# Designing a minibinder against an IrrE N-terminal-like domain

The target was an IrrE N-terminal-like domain-containing protein from Lachnospiraceae.

Target sequence: MADSGKVFERLVHLATSKGIIVRFAPLQAYDARLKGNRIAIRQGLPTIEDINYNLAHELAHLYLHYDKGDTVNSKFNEQYEEQADRAAKMLLEVIA

Starting binder sequence: DEFDKLLNEIQEDFQKIIEKIKAGDEEEVKKLLKDLKKKMKKLLKIATGIQKEFLKMLFKNMLGTIKPYVMQYLPKSFSSSEFQ

Here is the predicted structure of the unmutated complex.
């Protein structure tokens, strides 16, 4: 199995290859957020696996929902979240 | 919608095909691989812009993940070109 640190490195590279800034932040309501060209991951997530999932989830939103505006407050939020979760799980399975 | 349906089916087919390869079910693996590739092609056709770029990378890596299982469990049944 691939090292979770290598998975993180590859996910960050995927983001930076598209000009996306990945950083850790003291988020209150969410474990991660995509806003503009930035992905923020909540500081203090308990495992690198949690970090990787949340980063992959936001990357999936970036690629799948780029043209959908504010997906968090959309009436299609549940659909977008299901798409992102599904794509994130597939990405994590194959990027390792 | 069609995008969601295809994405879900691709995920399900990917998980199922690994199990069928390990079980040595050559006929079902051939069917699932054909169906998986067809669905991947279909989704790429409706994908736009950076969605298409992402899905191409994802699907290429999914096929690359399947290949070593096939070579291990069903080496006589498939050529390596099936996974490119």
């Amino acid at each position: 199995m691939a090292d979770s640190g290598k998975v993180f490195e590859r996910l960050v590279h995927l983001a930076t290859s598209k000009g996306i800034i990945v950083r850790f932040a003291p988020l209150q309501a969410y474990d991660a957020r995509l806003k503009g060209n930035r992905i923020a991951i909540r500081q203090g997530l308990p495992t690198i696996e949690d970090i990787n999932y949340n980063l992959a989830h936001e990357l999936a939103h970036l690629y799948l929902h780029y043209d959908k505006g504010d997906t968090v407050n959309s009436k299609f939020n549940e659909q977008y979240e299901e798409q992102a979760d599904r794509a994130a799980k597939m990405l994590l399975e194959v990027i390792a | 919608d069609e995008f969601d349906k295809l994405l879900n089916e691709i995920q399900e087919d990917f998980q199922k095909i690994i199990e069928k390869i390990k079980a040595g079910d050559e006929e079902e693996v051939k069917k699932l691989l054909k169906d998986l590739k067809k669905k991947m092609k279909k989704l790429l056709k409706i994908a736009t812009g950076i969605q298409k770029e992402f899905l191409k990378m994802l699907f290429k890596n999914m096929l690359g993940t399947i290949k070593p299982y096939v070579m291990q469990y069903l080496p006589k049944s498939f050529s390596s070109s099936e996974f490119q």

All structures and binding outcomes described here were predicted by computation, and none was measured in an assay.

## The face of binder helix 3

Trial 1 made the replacement I50F in helix 3. The starting design had no reliably modelled position on the target, so Ile50 had no assignable contacts. The binder's predicted grip stayed about as it was. The aromatic variant could not be placed reliably either, and the starting sequence remained the working design.

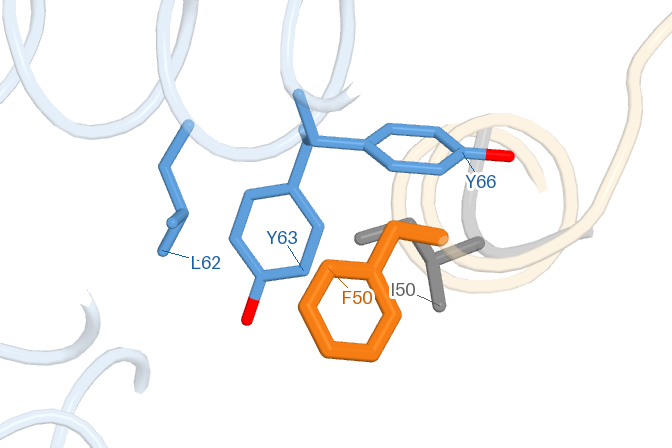
I50F near target Leu62, Tyr63 and Tyr66, with the old side chain in gray, the new one in orange and target residues in blue. In every panel, a dashed line is a polar contact in that particular model; the description keeps to bonds found in a majority of the models.

Trial 2 replaced the same isoleucine through I50L. The result was predicted to be a better binder and became the working design. Leu50 lay against target Tyr63 and Tyr66. Leucine branches farther from the backbone than isoleucine and is less bulky than phenylalanine, so its shape probably suited these rings better.

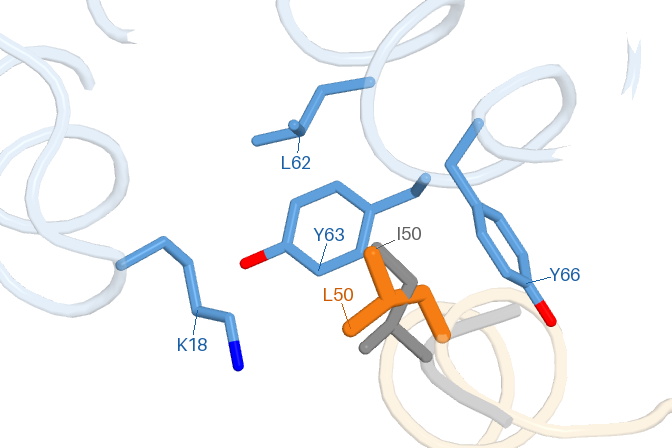
I50L with target Lys18, Leu62, Tyr63 and Tyr66.

Trial 3, M57Y, changed a helix 3 methionine that rested on target Leu91. Predicted engagement was essentially unchanged, and Met57 was kept. The tyrosine only grazed target Leu14, Leu91 and Ile95. This nonpolar patch apparently tolerated a ring without rewarding it.

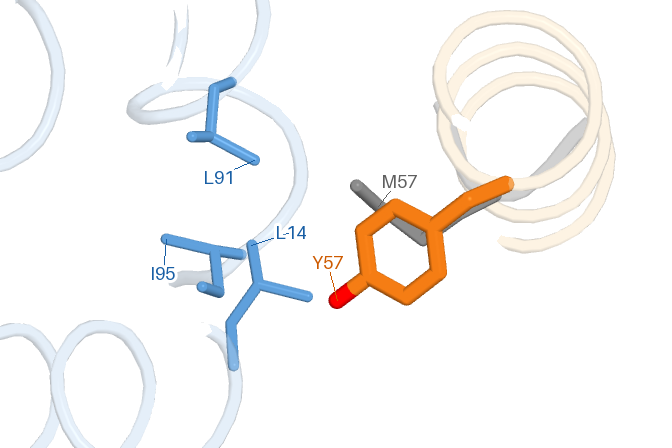
M57Y with target Leu14, Leu91 and Ile95.

Trial 4 tested Q51Y. Binder Gln51 made a backbone-to-backbone hydrogen bond with target Tyr63, and both touched target Leu64 and hydrogen-bonded to its backbone. The variant seemed, in the model, to bind far less strongly and was discarded. It had no dependable placement, perhaps because a large, rigid ring could not reproduce glutamine's close approach to the target backbone.

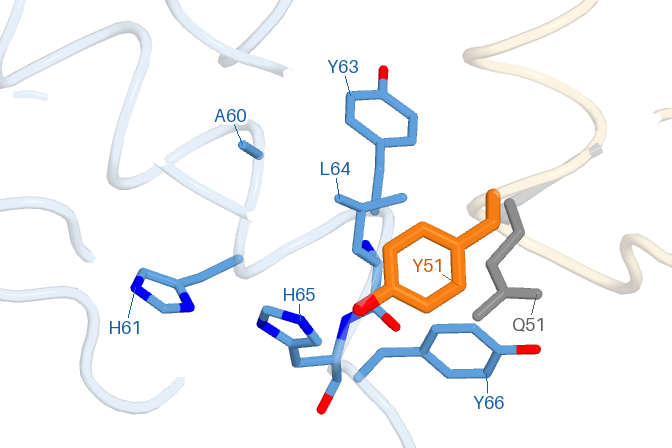
Q51Y overlaid on the earlier design's pose, with target Ala60, His61 and Tyr63 through Tyr66.

## Binder helix 1 and position 51

Trial 5, I10T, altered a helix 1 isoleucine that only brushed target Met90. The predicted interface became weaker, and Ile10 stayed. The variant could no longer be positioned with confidence. So slight a contact hardly explains this; the isoleucine may have supported the binder's own helical packing, which smaller, polar threonine would do less well.

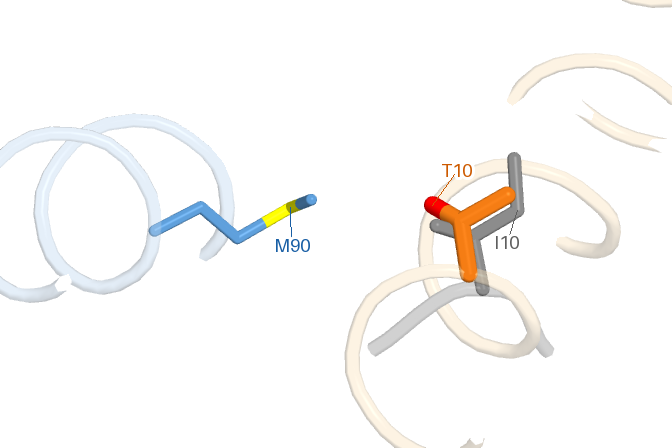
I10T beside target Met90.

Trial 6 introduced L7F in helix 1, where leucine touched target Arg86 and Met90. With this replacement, predicted affinity rose, and it was carried forward. Phe7 lay against target Arg86 and Ala87, while binder Phe14 gained contact with target Met90 and binder Leu58 with target Leu91. The ring probably filled the space over the small alanine and helped seat both helices.

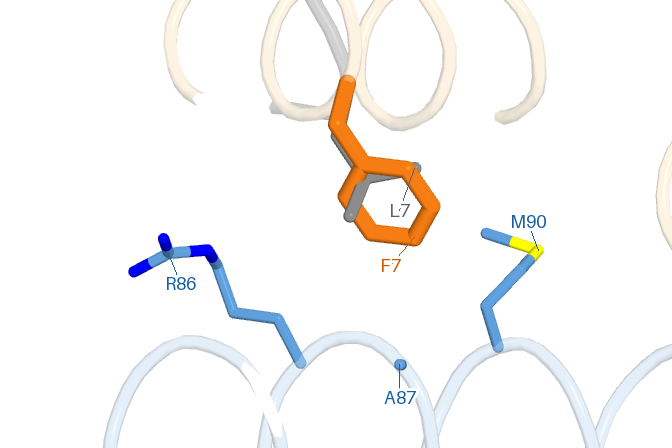
L7F with target Arg86, Ala87 and Met90.

Trial 7, Q51E, returned to the glutamine bonded to the backbone of target Tyr63 and Leu64. The modelled grip loosened greatly, and Gln51 was retained. Glu51 kept the Tyr63 bond and still touched Leu64, but lost the hydrogen bond to the Leu64 backbone. Glutamate is nearly the same shape as glutamine but lacks its amide NH₂, suggesting that this site needed a hydrogen-bond donor.

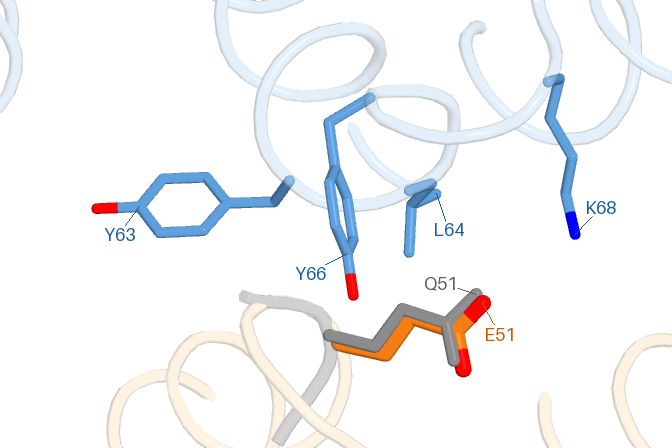
Q51E with target Tyr63, Leu64, Tyr66 and Lys68.

Trial 8 made the replacement F3W in helix 1, where phenylalanine rested on target Leu64. The variant was predicted to be a better binder and became the working design. Trp3 touched the same leucine, so the contacts did not explain the gain, although the broader indole may have covered it more fully.

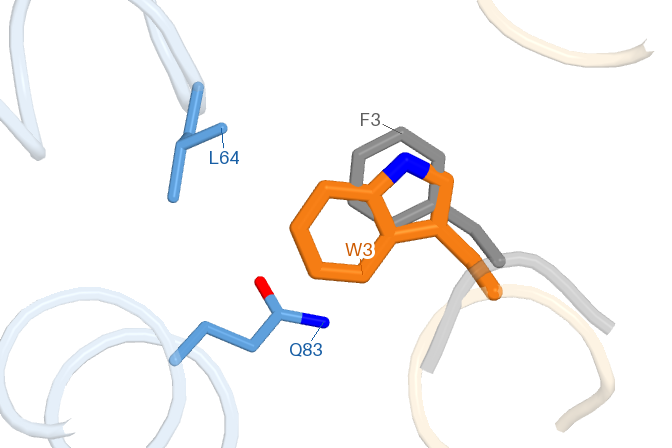
F3W with target Leu64 and Gln83.

## The nonpolar contacts and their rim

Trial 9, L50P, replaced the binder leucine lying against target Tyr63 and Tyr66. The predicted outcome was a loss of engagement, and Leu50 stayed. Proline reached Tyr63 but not Tyr66, and binder Phe54 lost contact with target Leu91. Its short ring and constrained backbone probably both fitted less well than leucine.

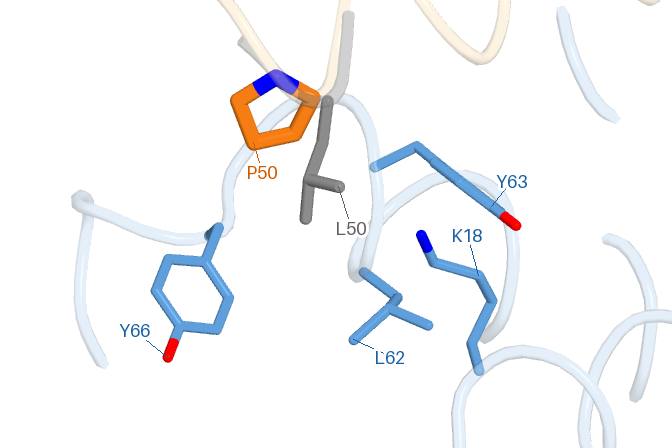
L50P with target Lys18, Leu62, Tyr63 and Tyr66.

Trial 10 tested F14L in binder helix 1, where the phenylalanine covered target Met90 and Val94. The variant was modelled as binding far less strongly and was set aside. Leu14 touched Met90 and Glu93 but not Val94. A new hydrogen bond from binder Gln11 to the backbone of target Arg86 did not compensate, suggesting that a ring spanning both nonpolar residues mattered more.

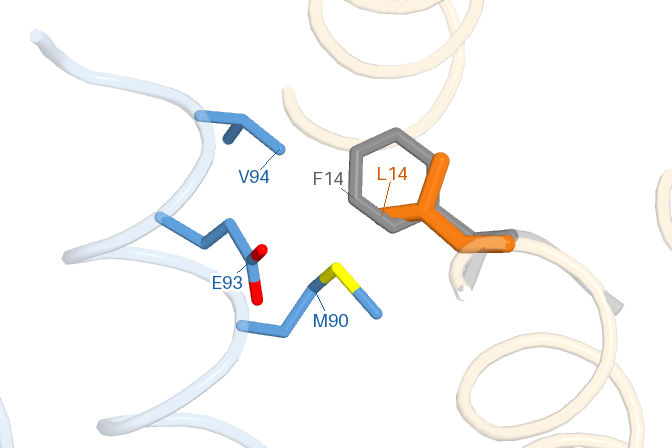
F14L with target Met90, Glu93 and Val94.

Trial 11, M57Q, changed the binder methionine that now touched target Leu14 as well as Leu91. The predicted interface became much weaker, and Met57 was kept. No trustworthy binding arrangement emerged. Glutamine is about as long as methionine, and tyrosine had been tolerated, so the likely problem was placing a polar amide against leucines with little nonpolar surface to offer them.

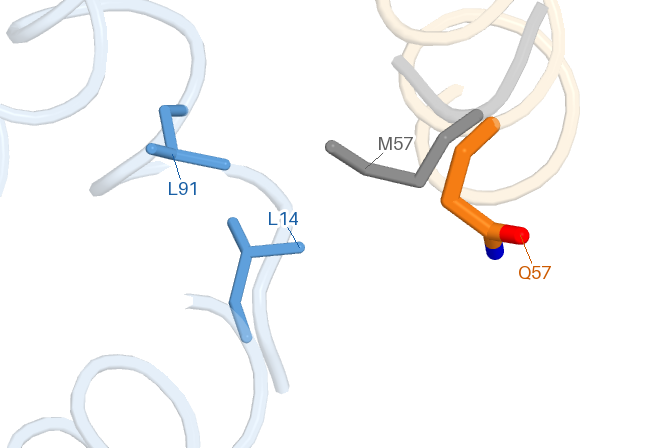
M57Q with target Leu14 and Leu91.

Trial 12 introduced F54Y in helix 3, at a phenylalanine nestled among target Tyr63, Leu64, Ala87 and Leu91. Predicted affinity fell steeply, and the replacement was dropped. Tyr54 kept Tyr63 and Ala87 and hydrogen-bonded to the Ala87 backbone, but lost both leucines. Binder Asp4 also gained a salt bridge with target Arg86. Accommodating the hydroxyl apparently cost more nonpolar contact than these polar interactions repaid.

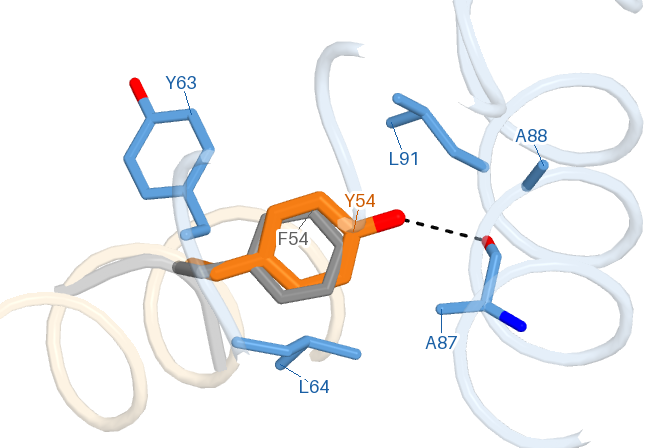
F54Y with target Tyr63, Leu64, Ala87, Ala88 and Leu91.

Trial 13, Q15H, altered a helix 1 glutamine that hydrogen-bonded to target Glu93. The predicted grip tightened, and the variant became the working design. His15 preserved the hydrogen bond and also lay against the glutamate. The imidazole probably helped by combining a polar partner for the carboxylate with a flat packing surface.

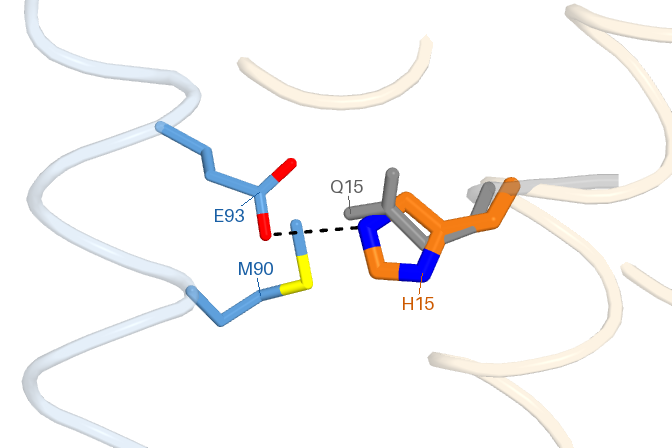
Q15H with target Met90 and Glu93.

## Helix 3 and the surrounding polar contacts

Trial 14 made the replacement L58F, where binder leucine touched target Met90 and Leu91. The result was predicted to be a far poorer binder, so Leu58 remained. The variant could not be docked convincingly. Phenylalanine is also nonpolar, which points to excess bulk or unsuitable shape as the likely cause.

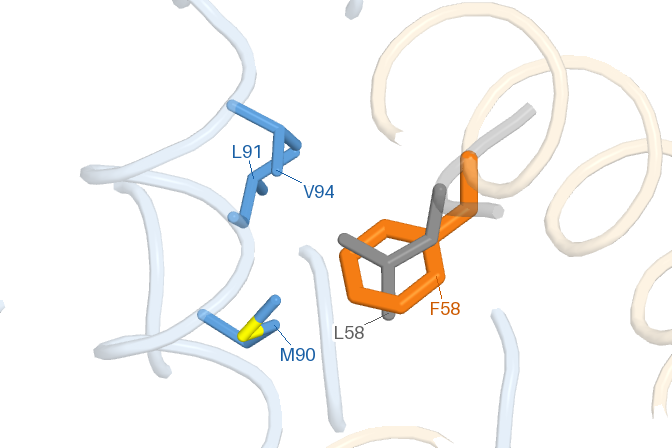
L58F with target Met90, Leu91 and Val94.

Trial 15 applied F54Y to the design now carrying His15, with binder Phe54 still contacting target Tyr63, Leu64, Ala87 and Leu91. Predicted engagement declined, though less sharply than before, and Phe54 was kept. The tyrosine again hydrogen-bonded to the Ala87 backbone and lost Leu64, but this time held Leu91. In both backgrounds, the hydroxyl seemed to displace the ring from its preferred seat.

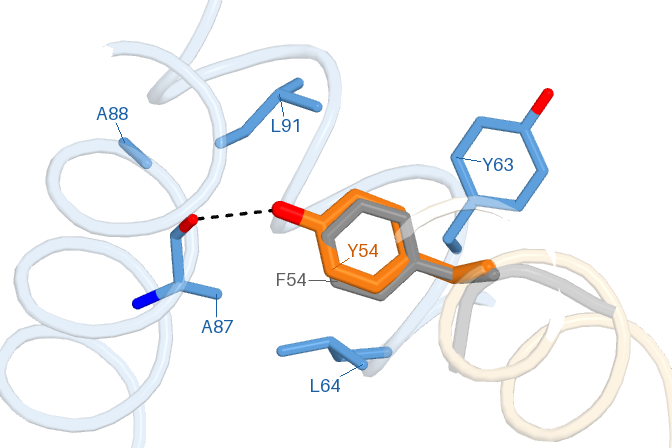
F54Y in the His15 background, with target Tyr63, Leu64, Ala87, Ala88 and Leu91.

Trial 16, N61P, replaced a helix 3 asparagine resting on target Val94. The variant appeared in the prediction to bind much less strongly and was discarded. Pro61 still touched Val94, but binder Phe14 no longer did. Binder Trp3 lost a contact with target Gln83, and binder Met57 traded target Leu91 for Tyr63. Proline lacks the backbone NH needed within a helix, so a distortion probably spread across the interface.

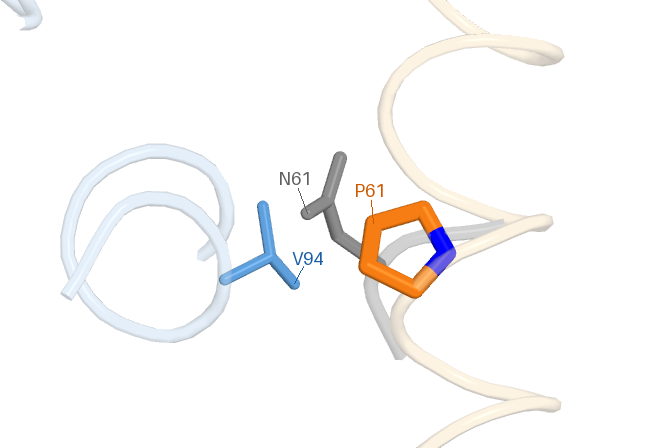
N61P beside target Val94.

Trial 17 tested Q51I at the binder glutamine that hydrogen-bonded to target Tyr63 and Leu64. The modelled interface became far weaker, and Gln51 stayed. Isoleucine touched Leu64 but made neither bond. Binder Asp1 and Asp4 lost hydrogen bonds to target Gln79, and binder Trp3 lost target Gln83, although Asp4 gained a salt bridge with target Arg86. As with tyrosine and glutamate, the absence of glutamine's amide was the likely cause.

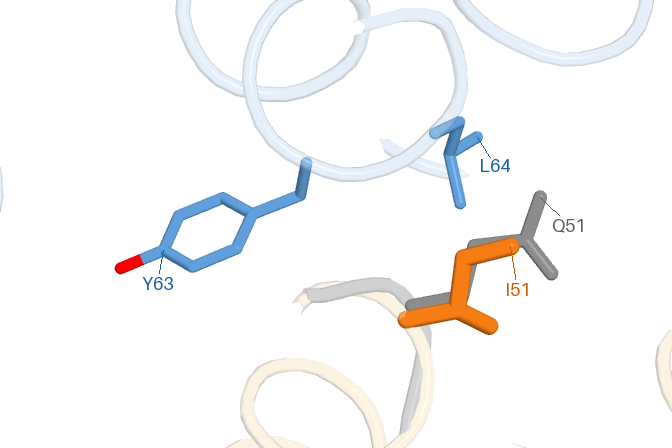
Q51I with target Tyr63 and Leu64.

Trial 18 combined D1S/N8R/A47N. Binder Asp1, in a loop, hydrogen-bonded to target Gln79; Asn8, in helix 1, touched and hydrogen-bonded to target Arg86; and Ala47, in a loop, had no persistent target contact. With all three replacements, predicted affinity rose, and they were carried forward.

Ser1 only grazed Gln79, Asn47 made no lasting contact, and Arg8 lay against Arg86 despite their like charges. Binder Gln51 gained contact with target Tyr66 and hydrogen bonds to Tyr66 and Asp67, while binder Phe54 lost target Leu91. The richer bonding around Gln51 may have driven the gain, but the contacts at the replaced positions did not explain it, and no single replacement could be credited.

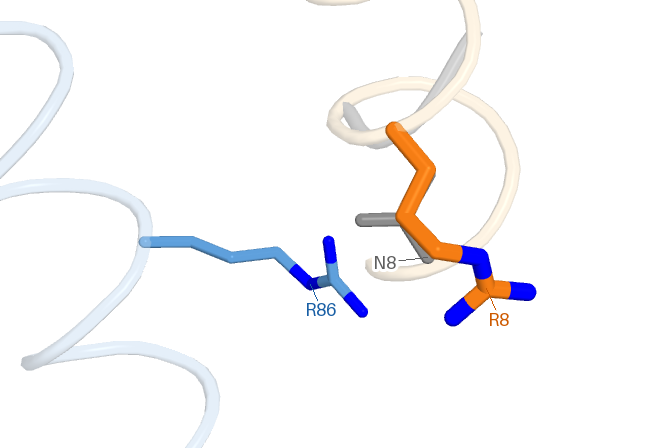
N8R, one of the three replacements, beside target Arg86.

## The assembled interface

The best design overall carried D1S/F3W/L7F/N8R/Q15H/A47N/I50L. It was predicted to bind far better than the starting design, with a confidently modelled interface.

Final binder sequence: SEWDKLFREIQEDFHKIIEKIKAGDEEEVKKLLKDLKKKMKKLLKINTGLQKEFLKMLFKNMLGTIKPYVMQYLPKSFSSSEFQ

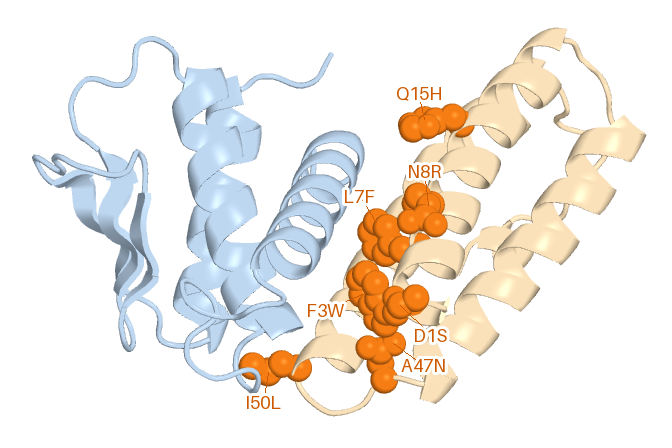
The final complex, with the target in pale blue, the binder in pale orange and side chains that differ from the start as orange spheres.

## What the target wants from a binder

The predictions favored two helices laying closely fitted nonpolar side chains across the target. In binder helix 1, aromatic rings were preferred: Trp3 against target Leu64 and Gln83, Phe7 against Arg86 and Ala87, and Phe14 across Met90 and Val94. In helix 3, the favored residues were Leu50 against target Tyr63 and Tyr66, Phe54 among Tyr63, Leu64 and Ala87, and Leu58 against Met90 and Leu91. Binder position 57, facing target Leu14 and Leu91, accepted methionine or tyrosine.

The clearest polar preference was binder Gln51, which hydrogen-bonded along target residues 63, 64, 66 and 67 and tolerated none of the replacements tried. Binder His15 was favored opposite target Glu93. The final model also paired binder Asp4 with target Gln79 and Gln83, and binder Glu53 with target Lys18, although neither position was varied.

The predictions argued against proline at binder positions 50 and 61, threonine or glutamine in place of nonpolar Ile10 or Met57 respectively, a hydroxyl on Phe54, a smaller side chain at 14 and a bulkier one at 58. A new hydrogen bond or salt bridge did not rescue replacements that gave up well-fitted packing or the Gln51 amide.